Mutating a nanobody against a Sphingobacteriaceae thioredoxin domain-containing protein

The surface this nanobody covers is built largely from loops, with a stretch of helix alongside. The target is a thioredoxin domain-containing protein from Sphingobacteriaceae, possibly just one domain of it. Every structure and outcome here is a prediction, with no affinity measurement behind it.

Target: MFSFISKANSYTQSLHAPVSLQSENPISDTPLKEGDLAPDFTFSANNWLGLIPNVTSVRDIKLRDLYQKPLVVVFYSVYWNGYGINFLKRIEKLQQSIEETANILIVTPEPPRKLLKAFNGYDFTFNFYHDPDQLLAEKFGVFSEEKPTWNLFSGIDTNIPLLSAYVISSAGQISFSHIEDFSGNLPESDLLTAVNEEGRLAS

Starting nanobody: QVQLVESGGALVQPGGSLRLSCAASGFTLNVFLIRWYRQAPGKEREWVAGMYVQAGSISYEDSVKGRFTISRDDARNTVYLQMNSLKPEDTAVYYCNVLYDGNYWGQGTQVTVSS

Backbone model:
Amino acid sequence: MFSFISKANSYTQSLHAPVSLQSENPISDTPLKEGDLAPDFTFSANNWLGLIPNVTSVRDIKLRDLYQKPLVVVFYSVYWNGYGINFLKRIEKLQQSIEETANILIVTPEPPRKLLKAFNGYDFTFNFYHDPDQLLAEKFGVFSEEKPTWNLFSGIDTNIPLLSAYVISSAGQISFSHIEDFSGNLPESDLLTAVNEEGRLAS
Amino acid sequence: QVQLVESGGALVQPGGSLRLSCAASGFTLNVFLIRWYRQAPGKEREWVAGMYVQAGSISYEDSVKGRFTISRDDARNTVYLQMNSLKPEDTAVYYCNVLYDGNYWGQGTQVTVSS
């Protein structure tokens, strides 16, 4: 587990408080779910933070151009702290299996410098997209100005995207959705089934 | 101020070799990503090679694998692209790109492969 702060003062102990879903402020029922169509979205080429070469530096790319094979989309923020890092490590554990049949994209509101700082001690090699206005997260319903994250989770004080993973099938449908509620329940076998279209939904 | 300066571009014959340099000033190359791009006449800029600096993971575009090698010299704050077995198709302006607190580009260096 990534630790936020040393024991320099008592306030740092409250920064380590467990993150939990608050029962009177449930997760919005607008997040996309299995069966929904992936939204239209255009990525700015300059916000692409990865080594995959099919993105030119001068051309915007549409989300629909990325799911010729299934696409795993993970919404992340550095302000999920150790919980966010643990989630990315679960995806990293599956990365070789996923990338046999699918692509992975991590969407984050933070710029490269903050990612570099947050990832100190970790060797992540995902493709990232820098979405500072959280426009894609909003289209997935995992970010809302009207329902900020601090109303949904105690221990979070910044409005950040819900920590989540989606699979978009090559047909453009959401074939897997998971919003992290910190019960320890990323359904890894369902994720792997979704990225492997022979075992999933062409039906 | 933050600067990237490429050098080493030249005219060479097919089968020749060149080493491109990208010298950074105003910051250390302990950054998120270092990438090389190229732009051939009349074409869009395309990715060639790159490195996640912290992980040390390196990747190459398929047409240059086995011929091009990216490397670093931290003491000189410089990244290199060693280009071997050059082909006319490698003719392009080569750009260094660094992702850190922003997206930084050098001015480019011309490589021409011609008999």

Numbering runs sequentially along each chain, without an antibody scheme. Mutations are always in the nanobody, and each mutant is compared with the incumbent, the best design so far.

1. V31R and G50Y change residues that only graze the target, at Leu116 and Leu51 respectively. Computed binding goes down. Arg31 forms a salt bridge with target Asp123, and Tyr50 hydrogen-bonds to the backbone of target Gly50 and Leu51. But the pose shifts, and the binder's Phe32 leaves Leu115, Phe119 and Phe128. The new polar contacts probably cannot repay that lost hydrophobic packing.

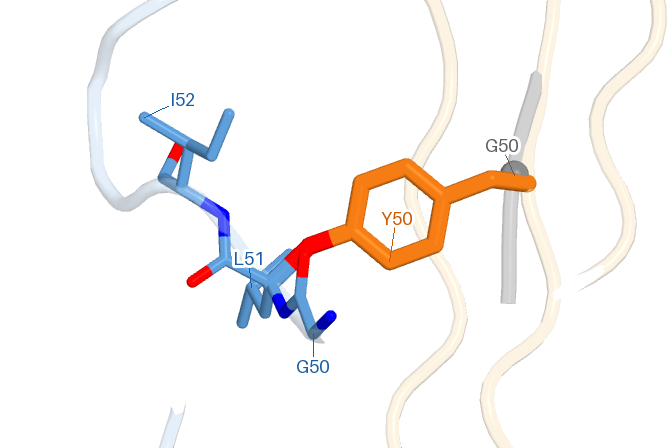
G50Y by target Gly50, Leu51 and Ile52, with the old binder laid onto the new pose; the old side chain is gray, the new one orange and target residues blue. Throughout, dashed lines are the polar contacts of just the one model drawn; the discussion ignores those that don't recur across predictions.

2. R35V and Y52S replace two residues that lie against target Leu51. Arg35 also hydrogen-bonds to the target backbone at Trp48 and Gly50, and Tyr52 at Thr125 and Phe126. Predicted binding is far weaker, and the mutant cannot be placed reliably. Short side chains presumably fail to reach those loops, though either loss could dominate.

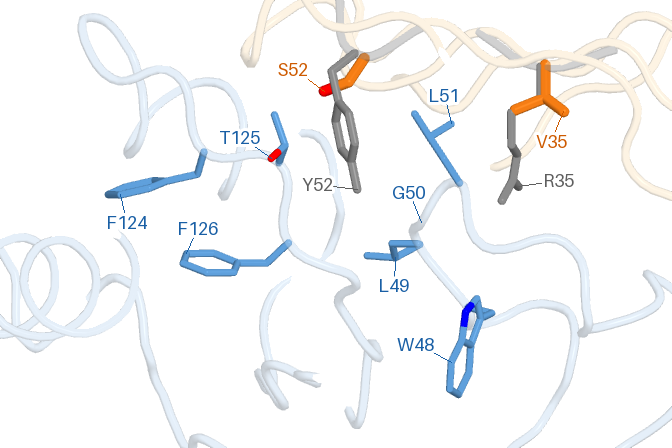
Y52S and R35V laid onto the earlier pose, near target Trp48, Gly50, Leu51 and Phe126.

3. L33A trims a leucine resting on target Gly50 and Leu51, while S57F enlarges a serine that brushes Thr125. The mutant ranks higher and becomes the incumbent. Ala33 hardly reaches Leu51, but Phe57 covers both Leu51 and Thr125. The binder's Tyr52 gains packing against Phe128 and loses its hydrogen bond to Thr125. Burying nonpolar surface under the new ring is a plausible benefit, although the two mutations cannot be separated.

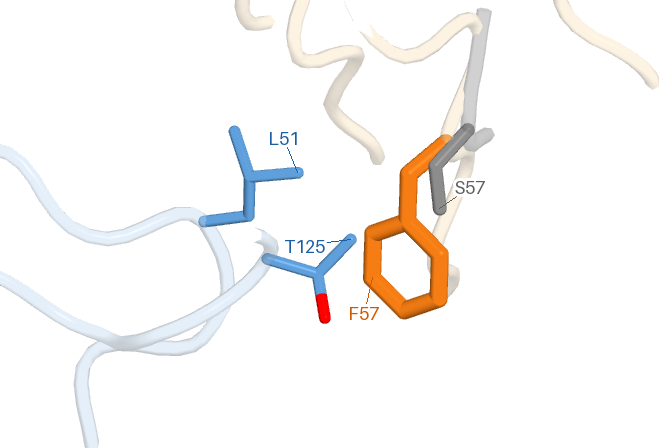
S57F beside target Leu51 and Thr125.

4. Y52T removes a ring that now contacts target Leu51, Thr125, Phe126 and Phe128 and hydrogen-bonds to the backbone of Leu49 and Phe126. With it comes S59V, at a serine just touching target Ile52. The pair is computed to be highly unfavorable, and no dependable pose emerges. Threonine keeps a hydroxyl but lacks tyrosine's reach and broad face, making it the likelier culprit.

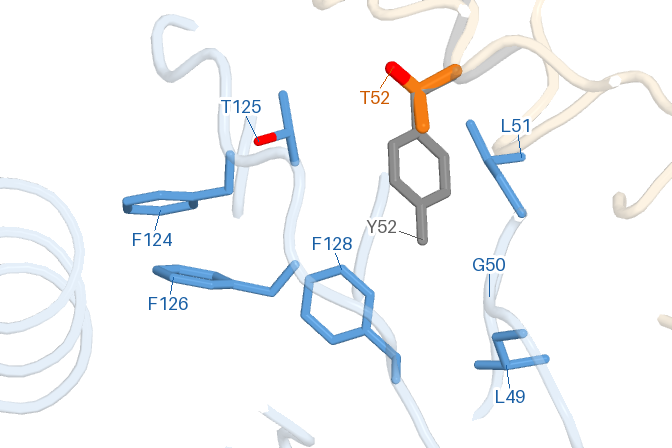
Y52T laid onto the earlier pose, among target Leu49, Leu51, Phe126 and Phe128.

5. F32Y adds a hydroxyl to the ring seated among target Pro112, Leu115, Leu116, Phe119 and Phe128, and L99M alters a leucine against Leu49. Computed binding goes down sharply. In a shifted pose, Tyr32 hydrogen-bonds to the Phe126 backbone and abandons the helix, while the binder's Tyr52 loses its own bond to Phe126. Met99 contacts Leu49 and Pro112. The hydroxyl may be poorly tolerated in the greasy pocket, drawing the ring toward a polar partner.

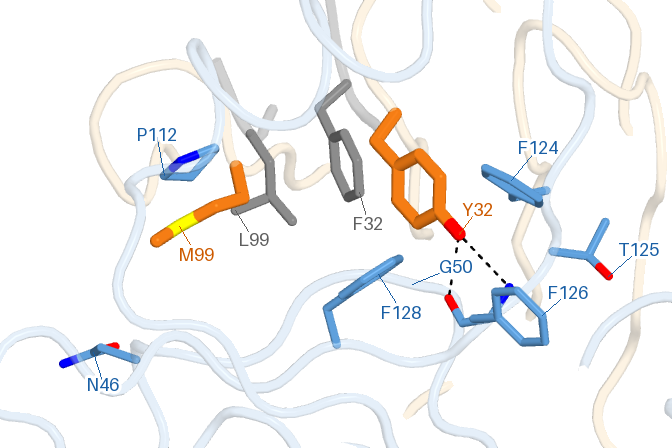
F32Y and L99M with target Pro112, Phe126 and Phe128.

6. A55S changes an alanine lying against target Asp123, and I58K an isoleucine with no persistent target contact. Predicted binding is stronger, so both are carried forward. Ser55 still rests on Asp123, Lys58 makes no lasting contact, and the binder's Gln54 loses its hydrogen bonds to the backbone of Phe119 and Tyr122. The contacts do not explain the gain.

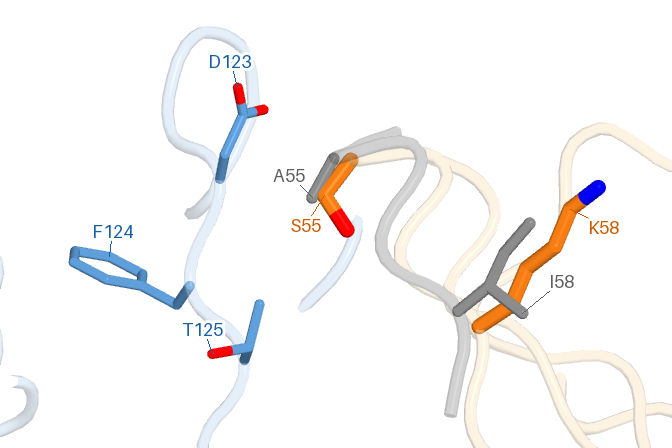
A55S and I58K with target Asp123, Phe124 and Thr125.

7. F57R replaces the ring over target Leu51 and Thr125, and L99T shortens the leucine on Leu49 and Pro112. The mutant ranks much lower. Arg57 forms a salt bridge with target Glu99 and a hydrogen bond to Thr125, and Thr99 keeps the leucine's partners. However, position 57 and the binder's Trp47 both come off Leu51, Phe32 loses Pro112, and Tyr52 loses Phe128. Nonpolar packing again seems worth more than added polar contacts.

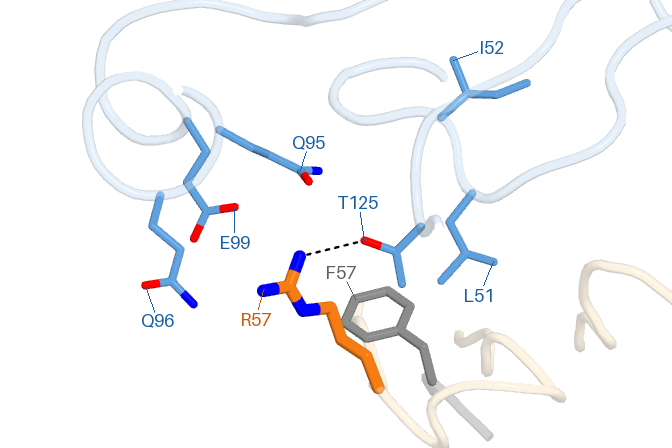
F57R with target Leu51, Glu99 and Thr125.

8. V31Y enlarges the valine skimming target Leu116, and Y52P replaces the tyrosine spanning Leu51, Thr125, Phe126 and Phe128. Together they are expected to reduce affinity greatly, and the binding mode becomes uncertain. Proline offers neither an aromatic face nor a hydrogen-bond donor, and it may also distort CDR2.

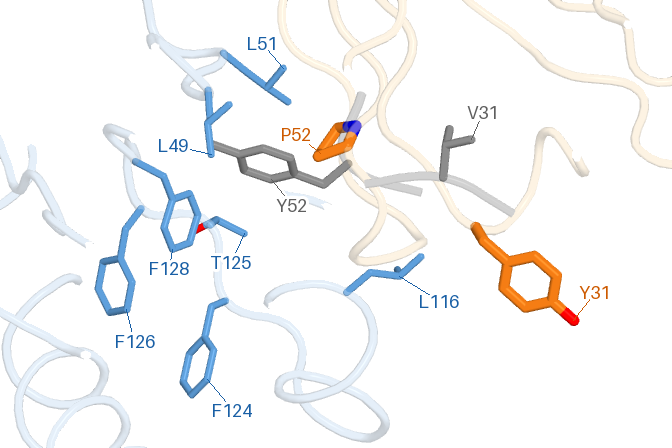
Y52P and V31Y laid onto the earlier pose, near target Leu51, Leu116 and Phe126.

9. R35L removes the arginine bonded to the backbone of target Trp48 and Gly50, while Y100L replaces a tyrosine lying on Arg113 and Leu116. Predicted binding is weaker. Leu35 contacts only Gly50, and the binder's Trp47 loses Pro53. Leu100 keeps the main-chain hydrogen bond with Arg113 but no longer reaches Leu116. Leucine cannot donate arginine's side-chain hydrogen bonds, which probably accounts for part of the cost.

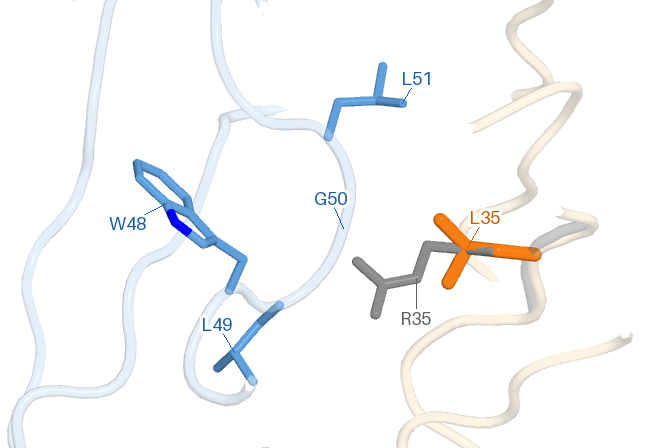
R35L beside target Trp48, Leu49, Gly50 and Leu51.

10. G50D puts a charge on the binder glycine bordering target Leu51, and L99F enlarges the leucine against Leu49 and Pro112. Computed binding goes down steeply, with no trustworthy pose to inspect. A carboxylate may be costly to bury beside Leu51, or the ring may overfill its space.

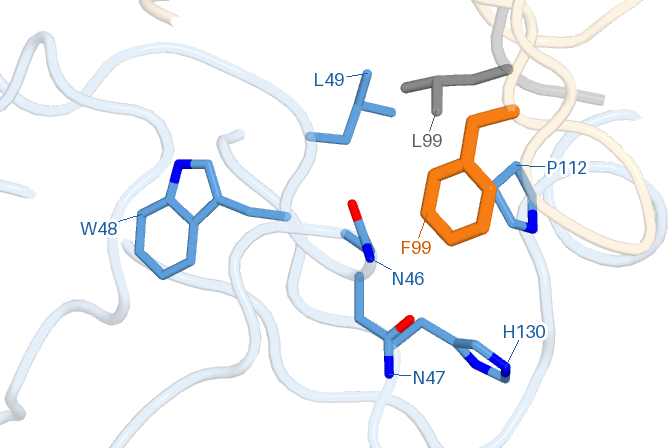
L99F with target Asn46, Leu49 and Pro112.

11. Y52M exchanges the tyrosine bonded to the target's Phe126 backbone for a flexible hydrophobe, and D101E lengthens an aspartate against Arg113. The mutant ranks far lower. Glu101 gains a salt bridge with Arg113, and the binder's Gln54 recovers its hydrogen bonds, but Met52 holds only Leu51. Losing Thr125, Phe126 and Phe128 likely outweighs those gains, suggesting that hydrophobicity alone is insufficient at position 52.

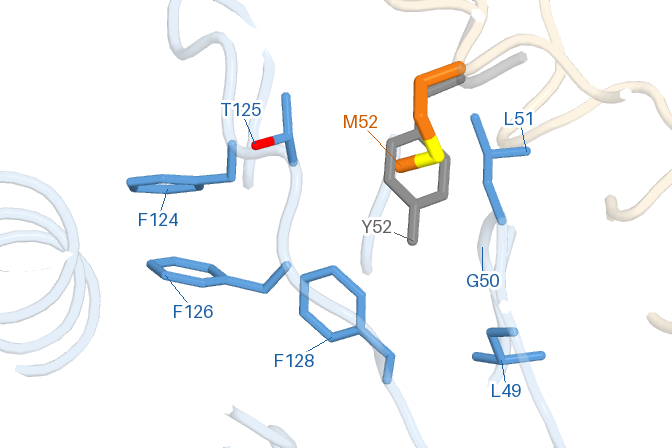
Y52M with target Leu51, Thr125, Phe126 and Phe128.

12. M51L changes a methionine in faint contact with target Leu51, and Q54P a glutamine that skirts the stretch from Phe119 to Asp123. These mutations are computed to be strongly unfavorable, leaving the complex poorly defined. So little direct contact is at stake that a change in CDR2 shape, perhaps forced by proline, is a reasonable guess.

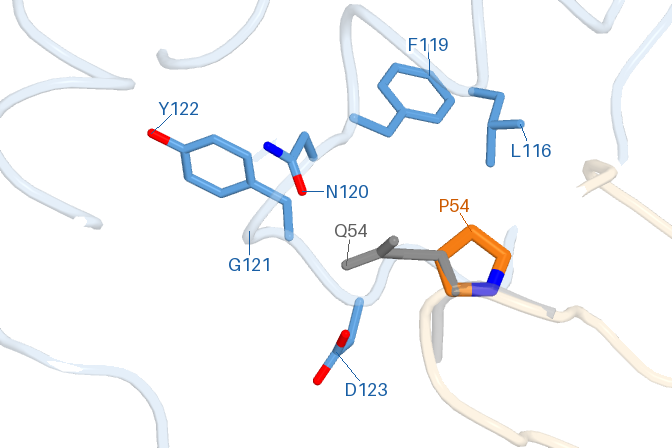
Q54P laid onto the earlier pose, beside target Phe119 through Asp123.

13. Q54N shortens that same glutamine, and N103S replaces an asparagine hydrogen-bonded to the backbone of target Asn46. Predicted binding is essentially unchanged, and the incumbent stays. Asn54 remains in loose contact, while Ser103 has no consistent partner. Unless the effects cancel, neither the glutamine's length nor the Asn46 bond matters much.

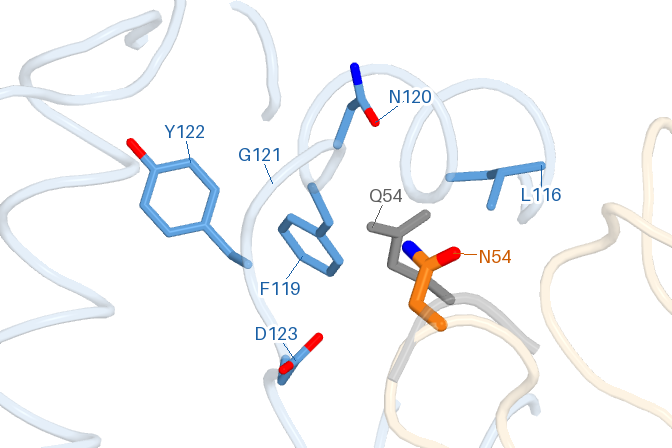
Q54N near target Leu116, Phe119, Tyr122 and Asp123.

14. Y52V and F57N remove both CDR2 rings that share target Leu51 and Thr125. The pair is expected to reduce affinity severely, and no convincing docking is found. The smaller side chains probably leave this patch uncovered, consistent with the other substitutions for Tyr52.

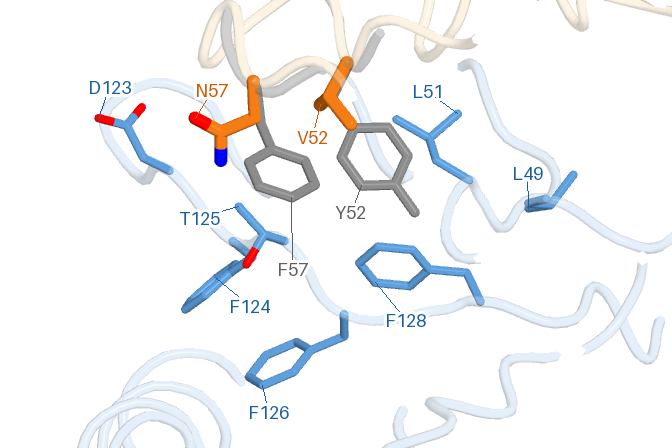
Y52V and F57N laid onto the earlier pose, near target Leu51, Thr125 and Phe126.

15. N30Y enlarges an asparagine at the edge of target Leu116, and F32N replaces the ring enclosed by Leu49, Pro112, Leu115, Leu116, Phe119 and Phe128. Predicted binding is much weaker, and the nanobody's position is unresolved. A small amide would fill that nonpolar pocket poorly, though Tyr30 may contribute too.

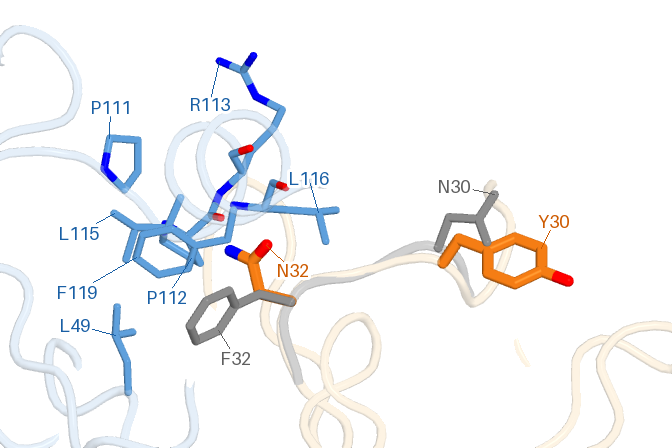
F32N and N30Y laid onto the earlier pose, near target Pro112, Leu115, Leu116 and Phe119.

16. R35T shortens the arginine reaching target Trp48 and Gly50, and L99P replaces the leucine on Leu49 and Pro112. Computed binding goes down heavily, without a credible pose. Threonine is probably too short to keep the backbone hydrogen bonds, and proline may reshape CDR3.

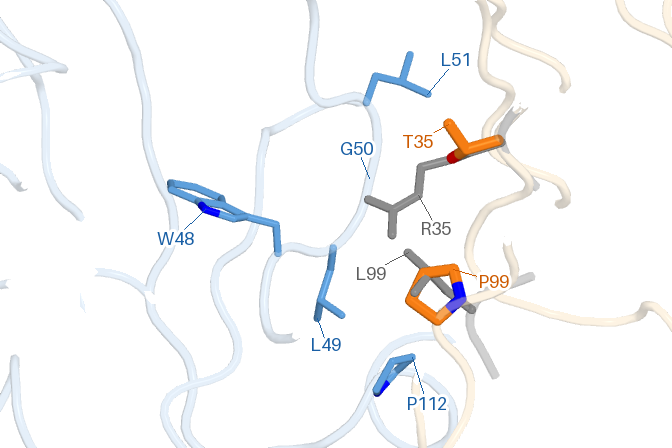
R35T and L99P with target Trp48, Leu49, Gly50 and Pro112.

The best design overall is mutant 6, carrying L33A, A55S, S57F and I58K. It ranks far higher than the start, and its interface is predicted with confidence.

Final nanobody: QVQLVESGGALVQPGGSLRLSCAASGFTLNVFAIRWYRQAPGKEREWVAGMYVQSGFKSYEDSVKGRFTISRDDARNTVYLQMNSLKPEDTAVYYCNVLYDGNYWGQGTQVTVSS

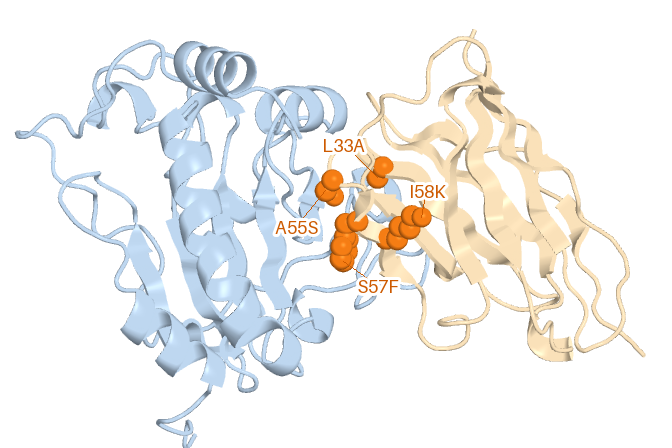
The final complex, with the target pale blue, the binder pale orange and side chains that differ from the start as orange spheres.

The predictions favor a binder that covers this target's nonpolar patches and hydrogen-bonds to its loop backbone, although the paired mutations make each assignment an inference. In the nanobody, position 32 suits phenylalanine, filling the pocket between the target helix and Phe128. Position 52 suits tyrosine, whose ring spans Leu51 to Phe128 while it bonds to the Phe126 backbone. Position 35 favors a long donor, arginine, for the backbone of target Trp48 and Gly50. The binder's Phe57 and Trp47 cover target Leu51, its Leu99 fits against Leu49 and Pro112, and its Tyr100 holds Arg113 through the main chain. Binder positions 33, 55, 58 and 103 appear more forgiving, and position 54 accepts asparagine.

The predictions argue against polar groups at position 32, shorter or nonaromatic replacements at 35 and 52, anything larger than glycine at 50 among those tried, and prolines in the contacting loops. They also discourage adding a salt bridge at the expense of packing, since every mutant seen to gain one ranks below its incumbent.